Tuning a minibinder against a flavin reductase

Our starting design is a 73-residue minibinder that sits on a flavin reductase family protein from Bacillota, touching it with two helices and the loop between them.

Target: MAEKRILAPTTVLYPAPVVLVSCGDFMGEKNALTVAWTGTVASDPPAVVIGIRPTRYSFGLIQRYGDFVVNLPRDEHVDILEYCGHVSGRAEDKFEKAGLTPDRPESVRAPLVKEFPVNIECKVKDRIPMGSHDLFIAEVMAVHVDPSVLTEGEIDAEKMRAIAYWNGKYYKLGEMVGKRNA

Starting binder: SREEALREARREYDDYLRWARLQGIKLVPNPDGTFTYFPAPLKGPFEGPPSPEEVERVQAEARRLRRALDALQ

Folding the sequences together gives this model.
């Protein structure tokens, strides 16, 4: 076995999630942005983080309204994710162009994306500049789940047809290789 | 002091140009107070270039910071 190589500092935290972040106002100005640099960062209260470049249209909307929704994709949404990750919402109405339907939130201003089976409403608690991206740290306020992806009250990865992101590529989850002890 | 204000304005201006480059926006100052824009490499999963509007917003702030710095010299 060869000795490990040492690389210069770089971003290799793979596999990554990939999500669609919706923001703005359900009744007004809104946008959607694809984010891979995201994760759960606390359990009580439940909290997530997203990394967003301050130049993006969504950044201003999130800063103005103080919230966003994380929408979890299925394997059929890759074209939507590519579109929303590379096109500016200042240039186009992304909901219209991507065929996305804004849906009414429970506790935030940002719309849900109806076509995505899980919507996580998030209220911003802090913003931390990190250079190229700022971190929005947010409390989870509500979780909407299409019943078709539930098994015994839990979100089922296979029914979701969940995907992961790896350096420009999208992968389905493979077979389950282990389970936490019952 | 004025000397401290100048150092802070210089730092803020220099920091902003470095930050702009991280957003894909390299700004080179011109003698007339404007900037010449060049694209810079972006690192990240969704690396589309900044829009013309984003470039203009960054240039406008750079001009503001440059004017503030120049007023202290």
């Amino acid at each position: 076995m060869a000795e490990k190589r040492i690389l210069a500092p770089t971003t290799v935290l793979y596999p990554a999630p990939v999500v669609l972040v919706s923001c703005g106002d359900f009744m007004g100005e809104k946008n959607a942005l694809t984010v891979a640099w995201t994760g759960t960062v606390a359990s009580d209260p439940p909290a997530v983080v997203i990394g967003i470049r301050p130049t993006r249209y969504s950044f201003g909307l999130i800063q103005r309204y103080g919230d966003f929704v994380v929408n979890l994709p299925r394997d059929e949404h890759v074209d939507i994710l590519e579109y929303c990750g590379h096109v500016s919402g200042r240039a186009e109405d992304k909901f219209e162009k991507a065929g996305l339907t804004p849906d009414r939130p429970e506790s935030v201003r940002a719309p849900l994306v109806k076509e995505f089976p899980v919507n996580i409403e998030c209220k911003v608690k802090d913003r931390i500049p990190m250079g190229s991206h700022d971190l929005f740290i947010a409390e989870v306020m509500a979780v909407h789940v299409d019943p078709s992806v539930l098994t015994e009250g839990e979100i089922d990865a296979e029914k979701m047809r969940a995907i992961a992101y790896w350096n420009g590529k999208y992968y389905k989850l493979g077979e389950m290789v282990g389970k936490r002890n019952a | 002091s004025r000397e401290e204000a100048l150092r802070e304005a210089r730092r803020e201006y220099d920091d902003y140009l470095r930050w702009a480059r991280l957003q894909g926006i390299k700004l080179v100052p011109n003698p007339d107070g404007t900037f010449t824009y060049f694209p810079a490499p972006l690192k990240g999963p969704f690396e589309g270039p900044p829009s013309p509007e984003e470039v203009e917003r960054v240039q406008a702030e750079a001009r503001r910071l440059r004017r503030a710095l120049d007023a202290l010299q």

The binder's first helix lays W19, L22 and Q23 against target residues 53–55 and 131–132. Its loop places P45 by target W37 and F46 among target residues including T34, G85 and Y165. Its second helix offers E53 and E54 to the target's arginines. All structures and outcomes here come from computation, and remain plausible but untested predictions.

1. We begin with S51T and E53F. Loop residue S51 grazes target S88, while E53 forms a salt bridge with target R90. The prediction flags this pair as probably tighter than the starting design, and it becomes the running best. T51 still grazes S88, and F53 rests against R90. An aromatic face can suit arginine's flat, charged end, though neither replacement is tested alone.

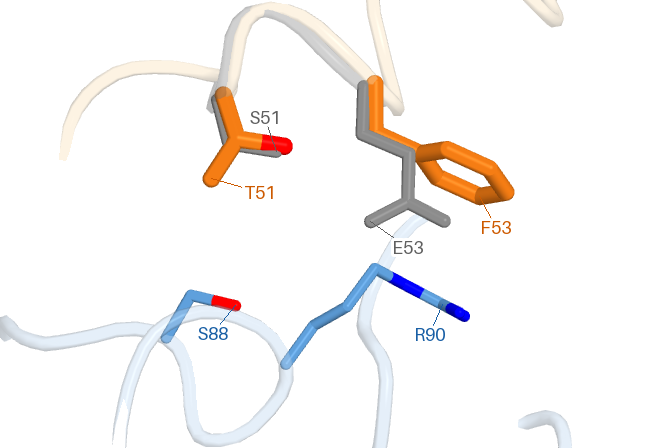
S51T and E53F beside target S88 and R90, with old side chains gray, new ones orange and target residues blue. The close-ups each come from a single predicted structure, whose polar contacts are dashed; a bond that most other predictions lack is treated as absent in the text.

2. Next come G44N and E47Q, both in the loop. G44 brushes target W37, and E47 forms salt bridges with target R53 and R56. The prediction is much worse binding, so we keep neither. N44 lies against W37 and Q47 against R53, but the salt bridges vanish, along with binder K43's backbone hydrogen bond to R53. Leaving the loop without an acid here may be costly.

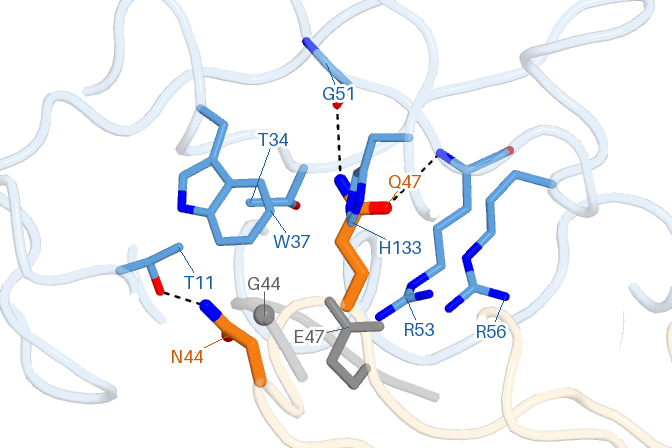
G44N and E47Q near target W37, R53 and R56.

3. Now take L22M, F46H, E47Y and E54M. L22 touches target R53, G131 and S132, F46 fills its pocket, and both glutamates pair with target R56. This variant is expected to bind far more weakly than the running best, and is dropped. The model cannot place it reliably, so the cause is uncertain, though it sacrifices two acids and a hydrophobic ring together.

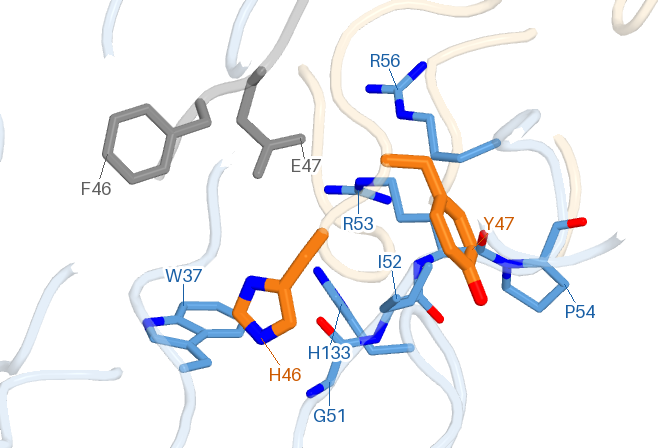
F46H and E47Y overlaid on the earlier pose, near target W37, R53 and R56.

4. L22V and Q23L alter the first helix, where L22 leans on target G131 and S132, and Q23 hydrogen-bonds to target R53 and the S132 backbone. I'd call this a heavy loser for predicted binding, and we discard it. No dependable arrangement emerges. Valine has less reach, and leucine cannot make glutamine's side-chain hydrogen bonds; either might matter.

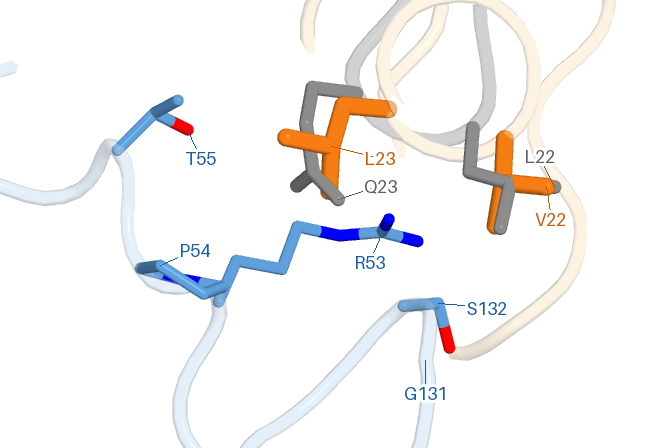
L22V and Q23L near target R53, G131 and S132.

5. Consider G44D, E47P, R57Q and D70E. G44 skims target W37, and E47 pairs with target R53 and R56. In the second helix, R57 sits near the like-charged target R90, while D70 makes no lasting contact. The prediction flags this set as probably tighter, and we carry all four forward. D44 forms a salt bridge with target R53 and a hydrogen bond with target H133. P47 grazes target H86, Q57 grazes R90, and E70 stays clear. Binder P45 gains a backbone hydrogen bond to target Y165, although the loop loses some packing. Relocating the acid and easing repulsion plausibly help, but we cannot divide the credit.

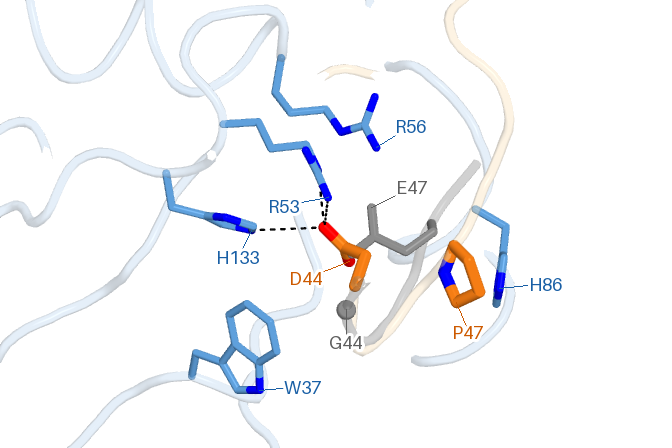
G44D and E47P near target R53, H86 and H133.

6. L22E and Q23R replace the leucine against target G131 and the glutamine bonded to target S132. The pair is predicted to bind much worse, and is set aside. Its position on the target is unresolved. Perhaps glutamate suits this packing site poorly, or the new arginine repels target R53.

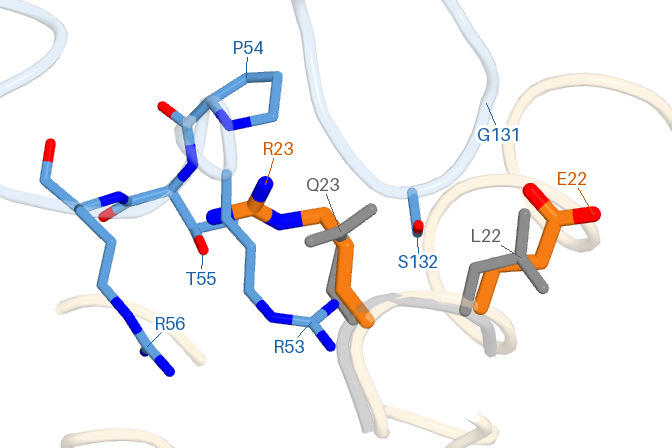
L22E and Q23R overlaid on the earlier pose, near target R53, G131 and S132.

7. Here we have L42N, K43R, D44K and E54A. L42 skims target R53, K43 hydrogen-bonds to target T10 and R53, and D44 and E54 pair with target arginines. This candidate is expected to bind far more weakly, so the running best stands. There is no trustworthy structure, but removing two acids and adding a lysine seems ill suited to a positive surface.

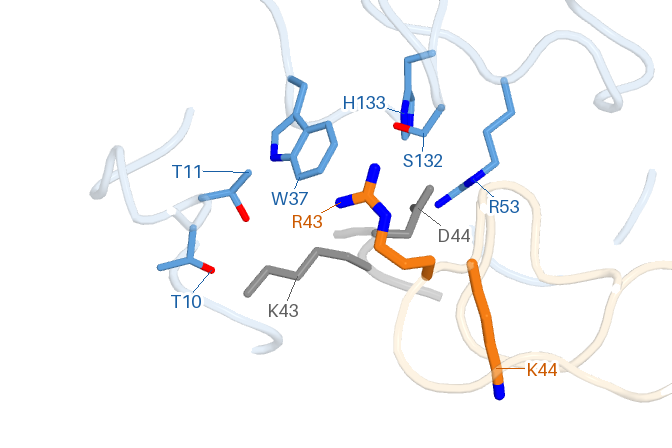
K43R and D44K overlaid on the earlier pose, near target T10, R53 and H133.

8. P45N and F46W change the middle of the loop. P45 lies on target A36 and W37, and F46 on target T34, G85, H86 and Y165. I'd expect a big loss in binding, and neither is kept. N45 hydrogen-bonds to Y165 but gives up proline's packing, while W46 reaches A36 and target Y170 and leaves H86. Binder K43 and D44 lose their hydrogen bonds to target R53 and H133, respectively. A larger ring or a more flexible backbone may displace the loop.

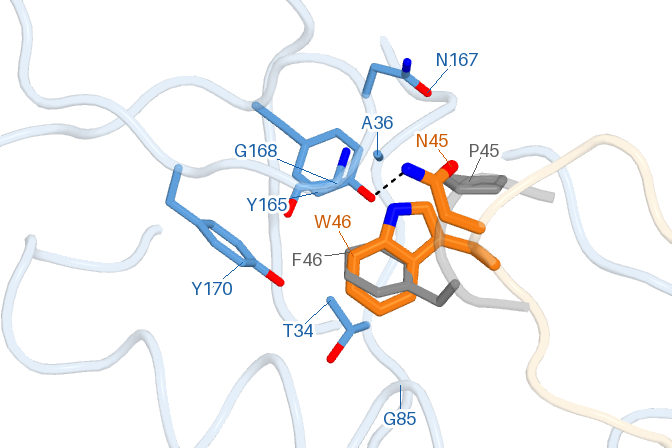
P45N and F46W near target A36, Y165 and Y170.

9. In the second helix we try E54T and Q57E. E54 touches target T55 and pairs with target R56 and R90, while Q57 brushes R90. The prediction flags the pair as probably much looser, and it goes no further. T54 keeps only the T55 contact, and E57 finds no steady partner. Despite some added loop packing, binder W19 and K43 lose hydrogen bonds. The acid seems more useful at 54 than at 57.

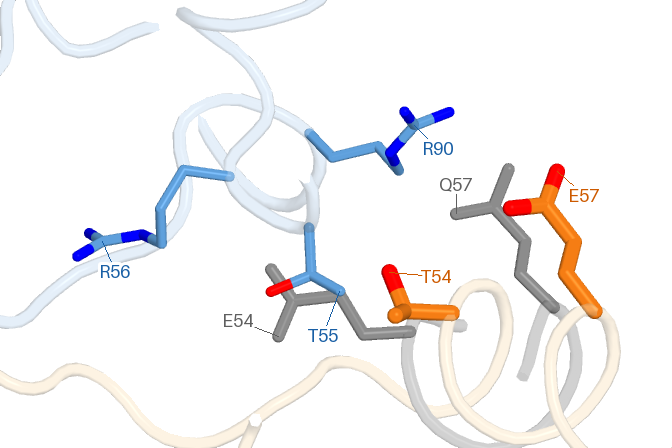
E54T and Q57E near target T55, R56 and R90.

10. This candidate combines Q23R, L42V, P45M and E54D. Q23 bonds to target R53 and S132, L42 grazes R53, P45 rests on target W37, and E54 pairs with target R56 and R90. Predicted binding is much worse, and we leave it behind. With no settled placement and four replacements, we cannot identify a cause.

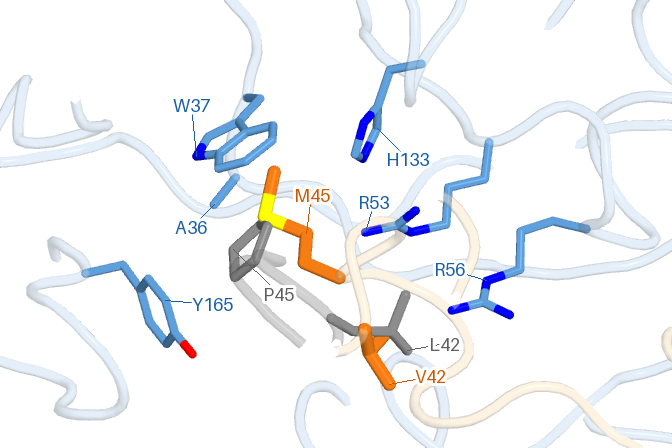
P45M and L42V overlaid on the earlier pose, near target W37, R53 and Y165.

11. We turn to L42I, D44E, F46Q and E54A. L42 brushes target R53, D44 and E54 make salt bridges, and F46 nestles against target Y165. The variant is expected to show far weaker binding, and is not retained. The model finds no convincing fit. Polar glutamine may be a poor substitute for the ring, and alanine cannot pair with arginine.

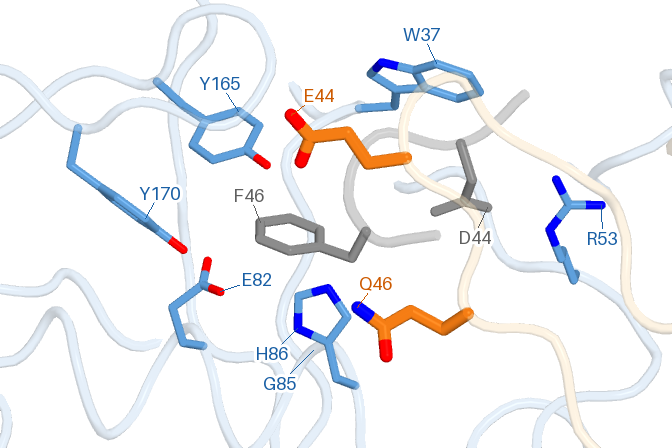
F46Q and D44E overlaid on the earlier pose, near target R53, H86 and Y165.

12. Next are A9V, L22R, K43G and P45M. A9, in the first helix, has no lasting target contact; L22 and K43 bond to target R53 through the backbone, and P45 covers target A36 and W37. I'd call this a major predicted loss, so we move on without it. Its placement is uncertain. Gaining glycine and losing proline could leave the loop too flexible.

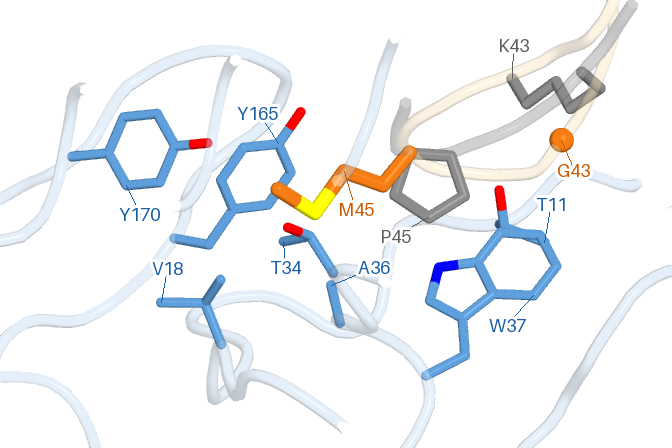
P45M and K43G near target T11, A36 and W37.

13. Now we have Q23Y, L42M, P47L and F53W. Q23 bonds to target S132, L42 and P47 skim target R53 and H86, and F53 lies on target R90. The prediction flags this set as probably far looser, and it is dropped. Without a reliable structure, crowding by bulkier side chains is only a guess.

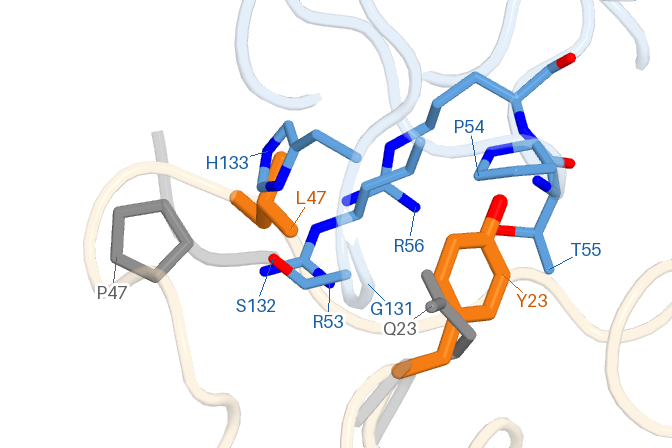
Q23Y and P47L overlaid on the earlier pose, near target R53, T55 and S132.

14. Q23L and P45Y replace the glutamine bonded to target R53 and S132 and the proline on target W37. The model predicts much worse binding, and the running best stays. The candidate has no well-defined position. Lost hydrogen bonds or lost loop rigidity could each be responsible.

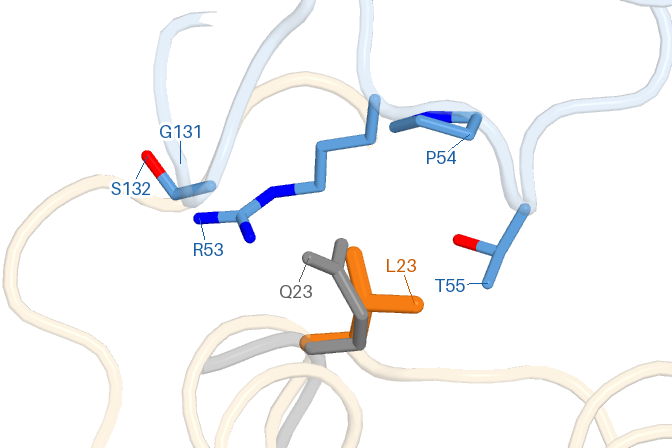
Q23L overlaid on the earlier pose, near target R53, T55 and S132.

15. Take E12Q and L42V. E12, in the first helix, has no steady target contact, and L42 just reaches target R53. This variant is predicted to bind more strongly, and becomes the running best. Q12 and V42 make much the same contacts as their predecessors, but binder P47 gains a backbone hydrogen bond to target H86. The loop may settle differently; the contacts do not show which replacement is responsible.

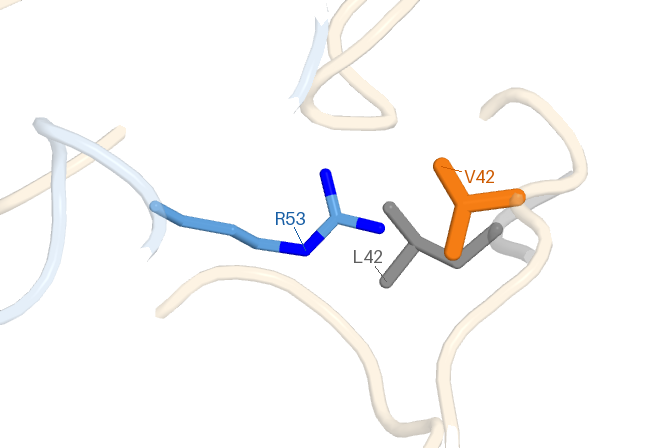
L42V beside target R53.

16. F46E and E54K replace the ring against target T34, V35 and Y165 and the acid paired with target R56. I'd expect this pair to lose badly on binding, and we keep neither. No credible complex emerges. Burying a charge in the pocket and facing arginine with lysine both look unfavorable.

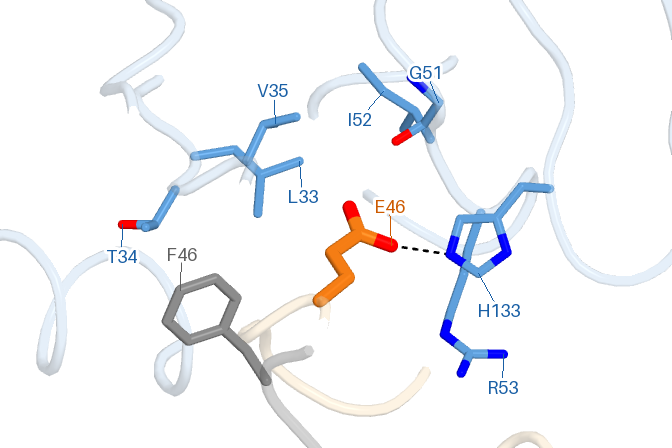
F46E near target T34, V35 and R53.

17. We return to the loop with K43R, D44S, F46L and P47D. K43 and D44 engage target R53, F46 occupies its pocket, and P47's backbone bonds to target H86. The prediction flags the set as probably much looser, and it is discarded. D47 pairs with target R53 and R56, and binder G48 bonds to R56. However, R43 only grazes target P9 and T10, S44 shifts to target W37, and L46 loses target T34, G85 and H86. The new salt bridges apparently cannot make up for those losses.

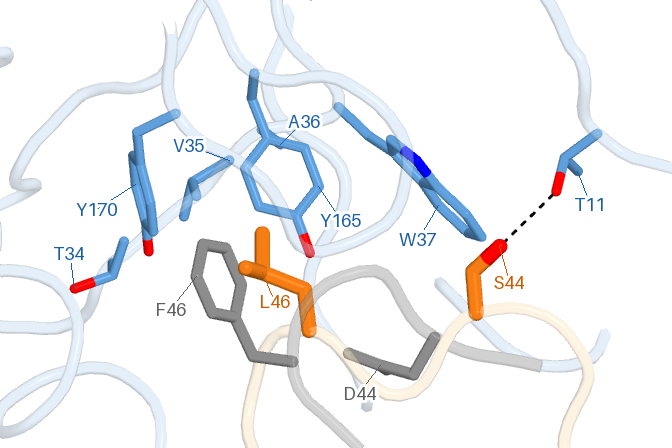
F46L and D44S near target V35, W37 and Y165.

The overall best is candidate 15, carrying E12Q, L42V, G44D, E47P, S51T, E53F, R57Q and D70E. It is predicted to bind far better than the starting design, with a confidently modelled interface.

Final binder: SREEALREARRQYDDYLRWARLQGIKLVPNPDGTFTYFPAPVKDPFPGPPTPFEVEQVQAEARRLRRALEALQ

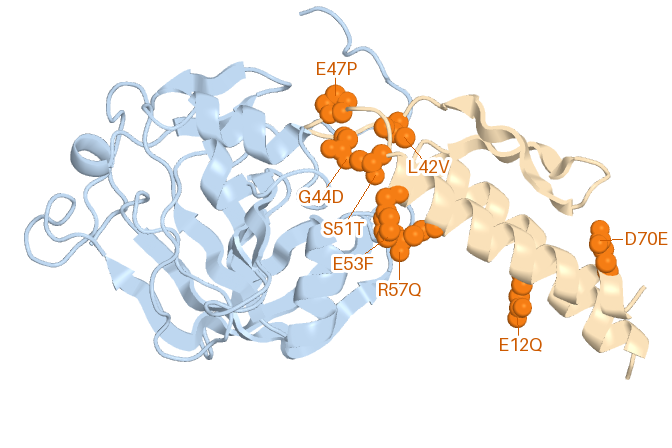
The final complex, with the target pale blue, the binder pale orange and side chains that differ from the start as orange spheres.

So what does this target want? In the binder's first helix, the predictions favor W19 and L22 for packing around target P54, G131 and S132, with Q23's neutral amide supplying hydrogen bonds. In the loop, they favor K43's backbone bond to target R53, a short acid at 44 for target R53 and H133, and prolines at 45 and 47 flanking a phenylalanine that fills the pocket by target Y165. In the second helix, they favor an aromatic at 53 against target R90, glutamate at 54 for target R56, and a neutral residue at 57.

Because replacements always come in groups, each preference is an inference. Still, the predictions argue against disturbing L22, Q23 or P45, swapping F46 for something polar, smaller or larger, and stripping acids from, or adding positive charge to, the face that meets the target's arginines.